Student: The target is a VapC family toxin from a type II toxin-antitoxin system of Acidobacteriota, possibly one domain of it: MEKIIVDSSVAVKWFVIETDSIKAKQVLLEYKQGLWEFLAPDLIYAEYGNIIWKKQVFQGFDANDANSAIKDFQNIQFTMTPARSVFKEAFQIAVKYKRTFYDSLYLALSVRENCRFVTAGERFYNSVRADFPNIILLSNWQ

The starting design is a 74-residue minibinder: QSKVRRFLLLLEKFIKLIQRIKASGGDDDKAEELEGAADKVVKEASPVLTNKKKMRKLEKKLIEILYKEIKEDQ

Predicted structure:
């Protein structure tokens, strides 16, 4: 079982129909088949919850679908890392590449754990991919 | 109850079919074609999630593709 990091942008596509949901579901199916141990910073639950909340409140997402997306995400077993443990490394990344601290937490964790980081965040990916070969854009997932 | 959840479960079946095709002889062109067809349906569904009639039509389209390939593979 190999370690892999996914962020909230990937996880949302597991339980909401969006562009690249096929690739996201492939990652999830591989996890269910025992290929991956999912790692994430501990804030991923807050990020995911906020995304689904916004979809329901501001974007017309059905309440029953939102409840299912929350319940189904809660069933995923992440190995959680305290954000504090990669805090300084994440700040250095965010400053250097002018990206959010939250996105940089996932990348900092992938460097520490020497594992792949899959994201749907194209702007973040493009900003850092030259220096961080472990980052993978979801749409390129095989 | 959840139509979105049901649609996503159909996608999972589609992905399992694609995995079997790759494993059973490696027709990568067929697997890529099927993935593209499913992705096209997903892209059509994404902006119309609240429209029951359109979502039902897209769901049927995905089911038809899936069953056609199961019959040809069997």
């Amino acid at each position: 079982m190999e370690k892999i990091i996914v962020d909230s942008s990937v996880a949302v596509k597991w339980f909401v129909i969006e562009t690249d949901s096929i690739k996201a579901k492939q990652v999830l199916l591989e996890y269910k088949q025992g290929l991956w141990e999912f790692l994430a910073p501990d804030l991923i639950y807050a990020e995911y919850g906020n995304i689904i909340w916004k979809k329901q409140v501001f974007q017309g997402f059905d309440a029953n679908d939102a409840n299912s997306a929350i319940k189904d995400f809660q069933n995923i077993q992440f190995t959680m890392t305290p954000a504090r443990s990669v805090f300084k490394e994440a700040f250095q990344i965010a400053v250097k590449y002018k990206r959010t601290f939250y996105d940089s937490l996932y990348l900092a964790l992938s460097v520490r754990e020497n594992c792949r980081f899959v994201t749907a965040g194209e702007r973040f990916y493009n900003s850092v991919r030259a220096d961080f070969p472990n980052i993978i854009l979801l749409s390129n997932w095989q | 109850q959840s139509k979105v959840r049901r649609f996503l479960l159909l996608l999972e079946k589609f992905i399992k079919l694609i995995q079997r095709i790759k494993a059973s002889g490696g027709d990568d062109d067929k697997a890529e074609e099927l993935e593209g067809a499913a992705d096209k349906v997903v892209k059509e569904a994404s902006p119309v999630l609240t429209n029951k009639k359109k979502m039902r039509k897209l769901e049927k389209k995905l089911i038809e593709i899936l069953y056609k390939e199961i019959k040809e593979d069997q």

Where does it sit?

Tutor: Its first two helices cover the target's Ile17 loop and the helix carrying Ile22, Lys25 and Leu29, with polar contacts to target Asp65 and Asp72. All structures and outcomes here are computed predictions, with nothing measured in an assay.

Student: What do L9A and V42T do in round one?

Tutor: Together they are predicted to be beneficial, giving a new parent sequence. Binder position 9 has no steady target contact either way. In helix 2, Val42 lies against target Ile22, whereas the more polar Thr42 only grazes target Ile17, Glu18 and Ser21. Packing around Ile22 rearranges, but the contacts don't explain the gain.

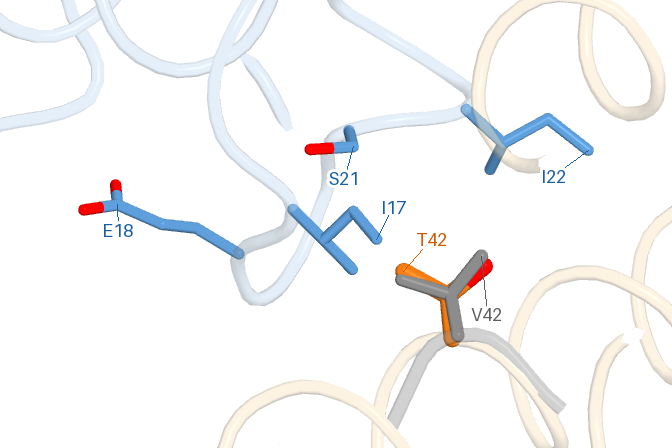
V42T near target Ile17, Glu18, Ser21 and Ile22, with the old side chain gray, the new one orange and target residues blue. Dashes in these pictures mark polar contacts in a single prediction; some don't hold up in repeat predictions, and the text doesn't count them.

Student: What about L8Y, D39W and T42M?

Tutor: That variant scores far below the parent sequence, and the model cannot place it reliably. Binder Leu8 normally nestles against target Phe15, Val16, Ile17 and Lys25. All three replacements are larger, so crowding is plausible, though none can be singled out.

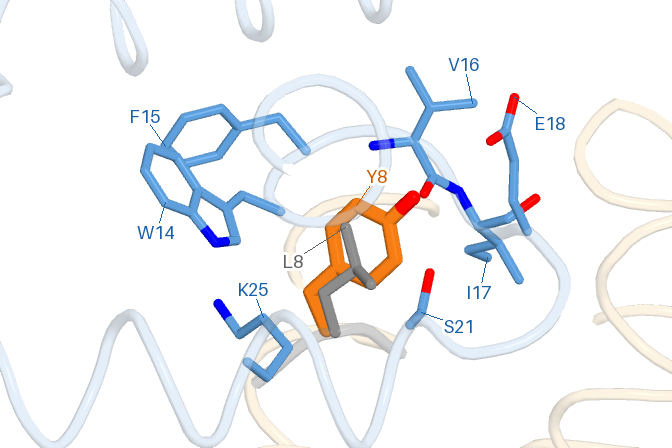
L8Y laid onto the earlier pose, with target Phe15, Val16, Ile17 and Lys25.

Student: And D39E alone?

Tutor: It is predicted to boost binding and is kept. Both acids sit near the like charge of target Asp20, but binder Glu39 also hydrogen-bonds to that residue's backbone. Its extra methylene probably supplies the reach.

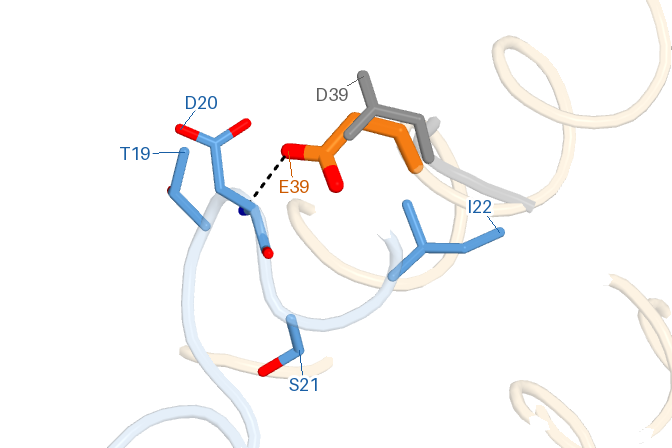
D39E beside target Asp20 and Ile22.

Student: How does V4P fare?

Tutor: The predicted effect is strongly negative, with no trustworthy placement of the binder. Its Val4 rests on target Ile17 and Asp65. Proline lacks a backbone NH and may distort the start of helix 1, disturbing that packing.

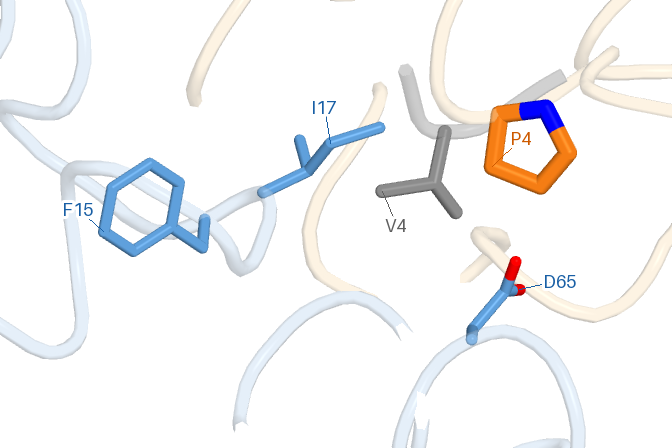
V4P laid onto the earlier pose, with target Phe15, Ile17 and Asp65.

Student: What happens with I15V?

Tutor: It is superior by the score and joins the parent sequence. Like isoleucine, binder Val15 contacts target Ile22, Lys25, Gln26 and Leu29. Binder Leu11 and Ala38 now also meet Ile22, so the smaller side chain may let the helices settle more snugly.

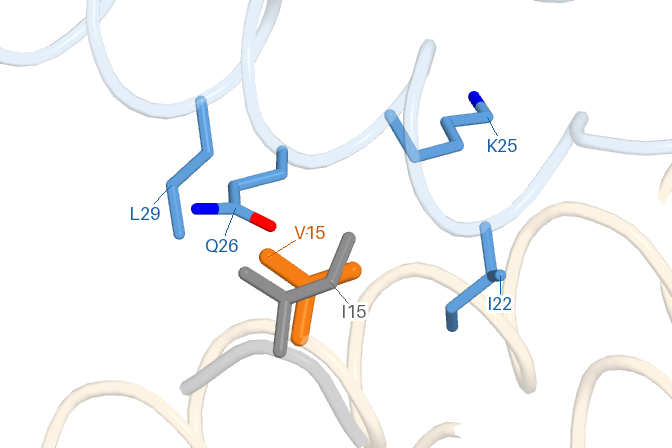
I15V among target Ile22, Lys25, Gln26 and Leu29.

Student: What do E12D, K16E and S46A do together?

Tutor: They score above the parent sequence, and all are carried forward. Binder Glu12 forms a salt bridge with target Lys32, while the shorter Asp12 pairs with target Lys25 and lies against it. Binder Glu16 largely gives up the lysine's contact with target Leu29. Binder Ala46 trades a hydrogen bond to target Ile17's backbone for packing on Glu18. The new charge pairing may help, but this round cannot separate the substitutions.

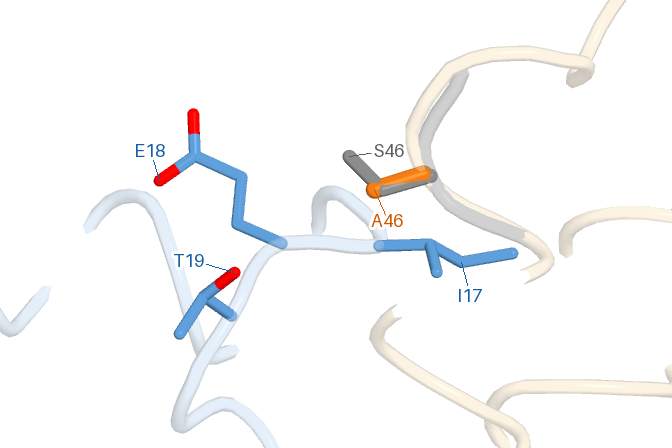
S46A beside target Ile17, Glu18 and Thr19.

Student: And K52I?

Tutor: It is predicted to be neutral, so the parent sequence stands. Neither residue at this position in binder helix 3 steadily touches the target.

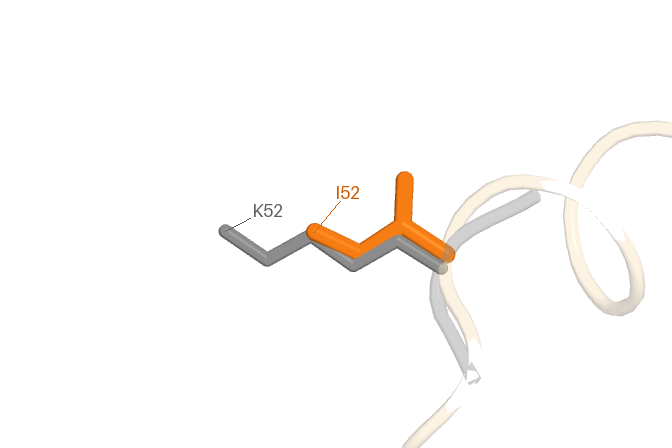
K52I, with no target residue close enough to draw.

Student: What about Q19S, K43A and I63A?

Tutor: They score level with the parent sequence and are not kept. Binder Ser19 loses glutamine's hydrogen bond to target Gln33 and most of its contact with Leu29. Binder Ala43 scarcely reaches target Thr19, where lysine rests, and position 63 has no steady target contact. These lost contacts seem dispensable, unless the effects cancel.

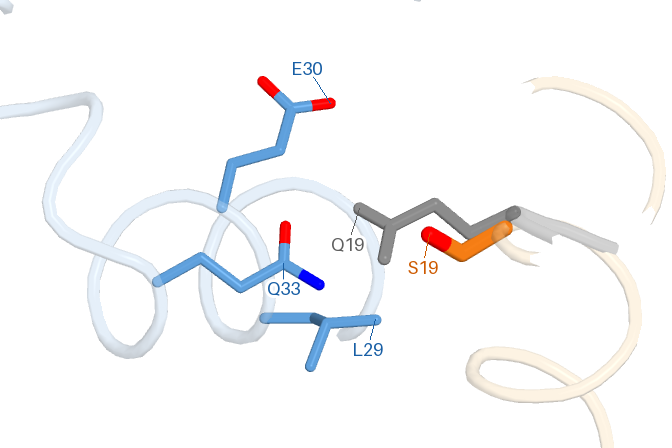
Q19S near target Leu29, Glu30 and Gln33.

Student: What follows from A38G and I65G?

Tutor: The pair is predicted to be deleterious. Binder Ala38 sets its methyl group against target Ile22, which glycine hardly reaches. Binder position 65 has no steady target contact, but glycine tends to loosen helices, so either substitution could contribute.

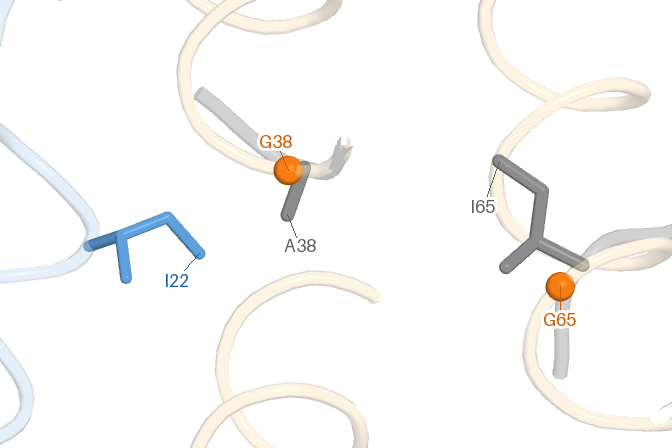
A38G and I65G, with target Ile22.

Student: And T50A?

Tutor: The score is essentially unchanged, and threonine stays. In a binder loop, Thr50 only brushes target Gly60, so alanine apparently gives up little by losing that contact.

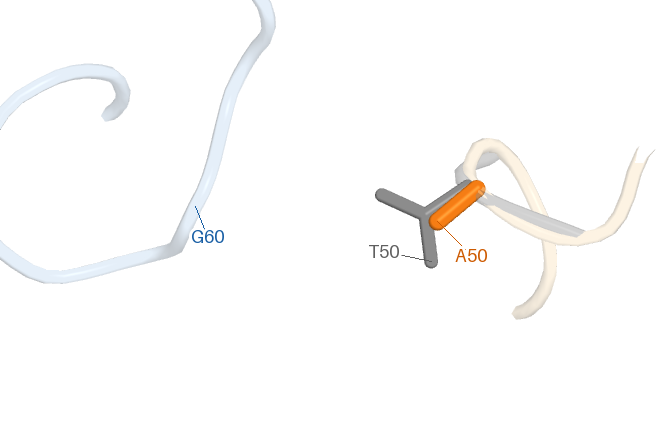
T50A near target Gly60.

Student: What does K43A do by itself?

Tutor: Its predicted effect is negligible, and it is not adopted. Shortening binder Lys43 removes most of its contact with target Thr19, which therefore seems to contribute little.

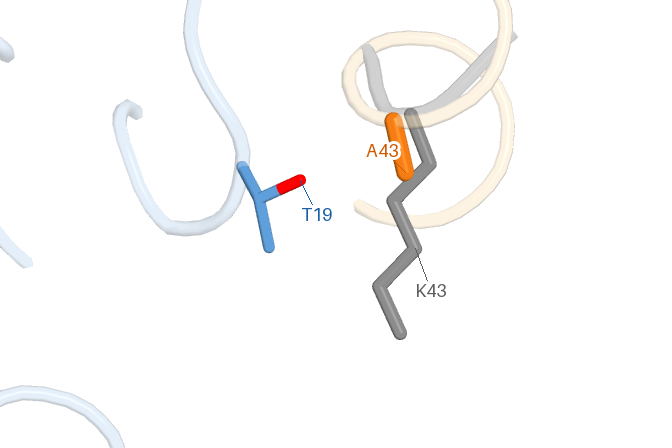
K43A beside target Thr19.

Student: What about going back with A46S?

Tutor: That is predicted to be neutral, so alanine remains. Binder Ser46 regains the hydrogen bond to target Ile17's backbone in place of packing on Glu18. Either small residue serves, which suggests that round six gained mainly from its other substitutions.

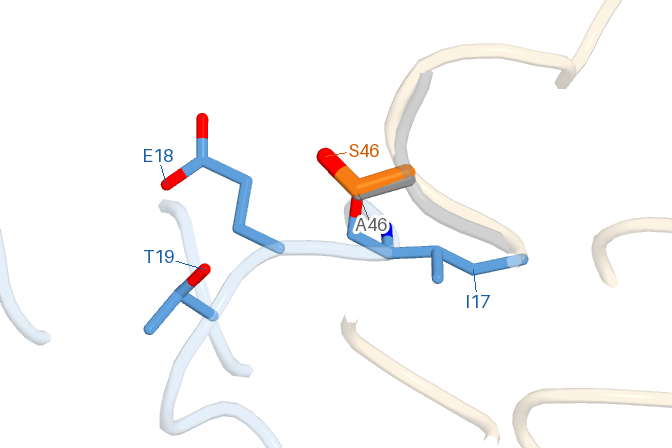
A46S beside target Ile17, Glu18 and Thr19.

Student: How does E32Q compare?

Tutor: It roughly ties with the parent sequence and is left out. It removes a charge from binder helix 2, where neither side chain steadily engages the target.

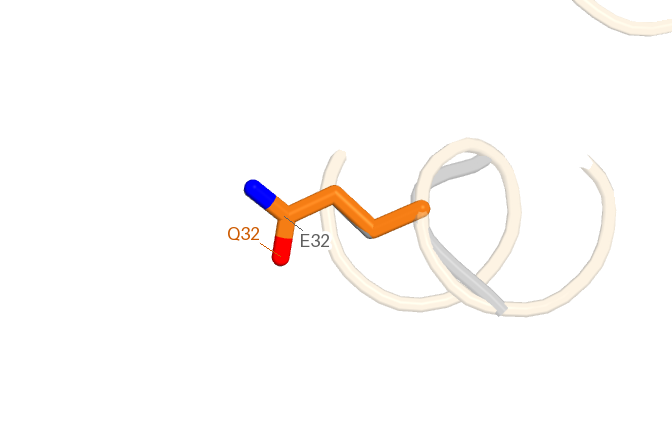
E32Q, with no target residue close enough to draw.

Student: And L49F?

Tutor: Predicted binding is about the same, and leucine stays. Binder Leu49 spans target Ile17 and Phe61. The aromatic ring keeps Phe61 but loses Ile17, while binder Thr50 settles against target Gly60, perhaps an even trade.

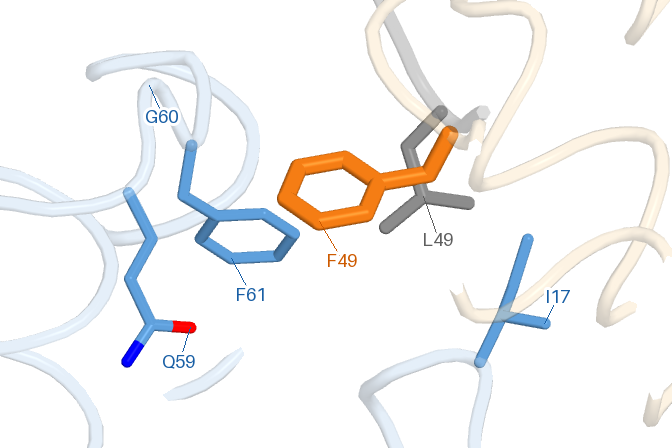
L49F with target Ile17, Gly60 and Phe61.

Student: What do S2L and E35I do?

Tutor: They are predicted to diminish binding sharply. Binder Leu2 cannot make serine's hydrogen bond to target Asp65. Binder Ile35 loses glutamate's salt bridge to target Lys23, its hydrogen bond to Gln26 and most of its packing on Ile22. Both substitutions strip polar groups from their partners, and either loss may account for the drop.

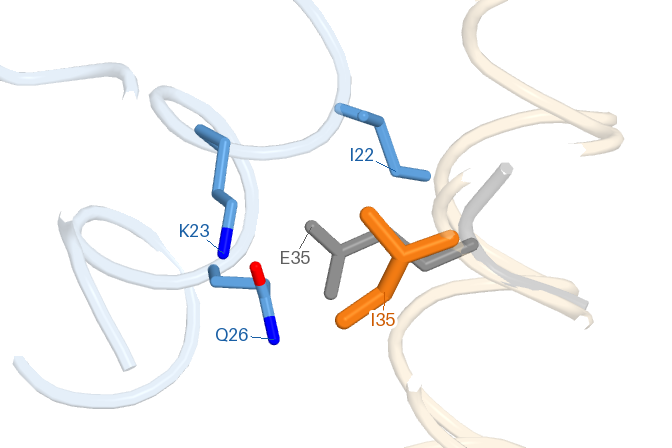
E35I facing target Ile22, Lys23 and Gln26.

Student: What about M55S?

Tutor: It is inferior by the score. Met55, in binder helix 3, touches target Ile17 only lightly, and serine has no steady contact. Binder Leu49 also loses target Phe61, so methionine may support that loop from behind.

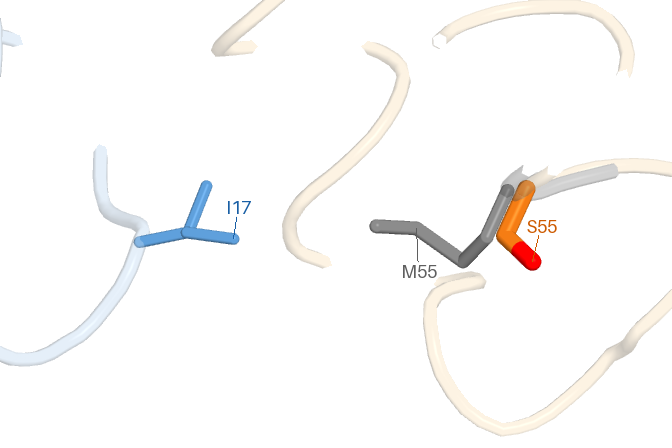
M55S near target Ile17.

Student: And Q19F, E39D and A46P?

Tutor: Together they score far below the parent sequence. Binder Phe19 lies against target Leu29 and Gln33 without glutamine's hydrogen bond. Binder Asp39 loses the hydrogen bond to target Asp20's backbone and the contact with Ile22, yet stays near the like charge. Binder Pro46 leaves target Glu18 and may bend helix 2. Round three suggests that shortening Glu39 costs something, but the individual shares are unknown.

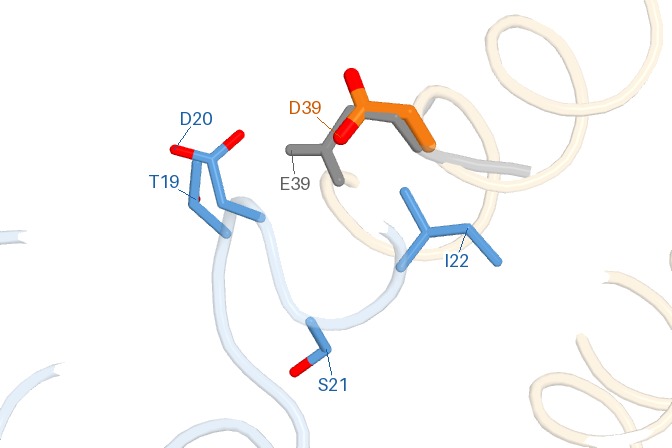
E39D beside target Asp20 and Ile22.

Student: Which design comes out best overall?

Tutor: The parent sequence from round six, carrying L9A, E12D, I15V, K16E, D39E, V42T and S46A. It scores far above the start, and its interface is confidently predicted: QSKVRRFLALLDKFVELIQRIKASGGDDDKAEELEGAAEKVTKEAAPVLTNKKKMRKLEKKLIEILYKEIKEDQ

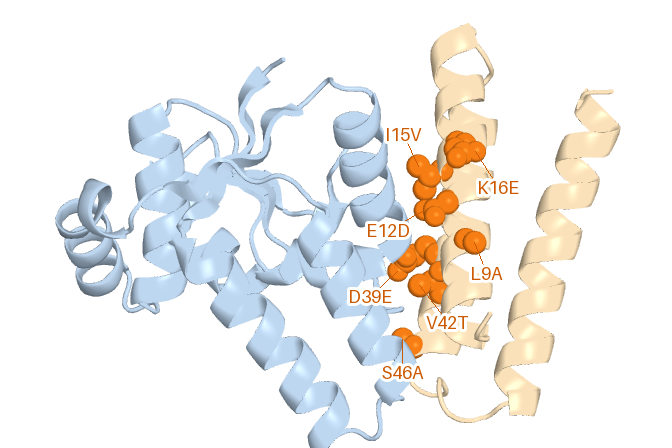
The final complex, with the target pale blue, the binder pale orange and side chains that differ from the start as orange spheres.

Student: So what does this target want from a binder?

Tutor: The predictions favor compact hydrophobic packing around its two isoleucines. Binder Val4, Phe7, Leu8 and Leu49 cover target Ile17, while binder Leu11, Val15 and Ala38 cover target Ile22. Valine is preferred to isoleucine at binder position 15, and Met55 appears useful as support.

Around that core, the favored design matches polar partners: binder Ser2 with target Asp65, binder Arg5 with target Asp72, binder Asp12 with target Lys25, and binder Glu35 with target Lys23 and Gln26. None of these is tested alone. The evidence is more direct at binder position 39, where glutamate, long enough to reach target Asp20's backbone, is preferred to aspartate. Binder position 46 takes alanine or serine, and positions 32, 43, 49, 50 and 52 tolerate the replacements tried.

The predictions disfavor proline at binder position 4 and serine at 55. With less certainty, since these come in combinations, they also argue against added bulk at 8, 39 and 42, glycine or proline elsewhere in the helices, and hydrophobic residues in place of Ser2 and Glu35.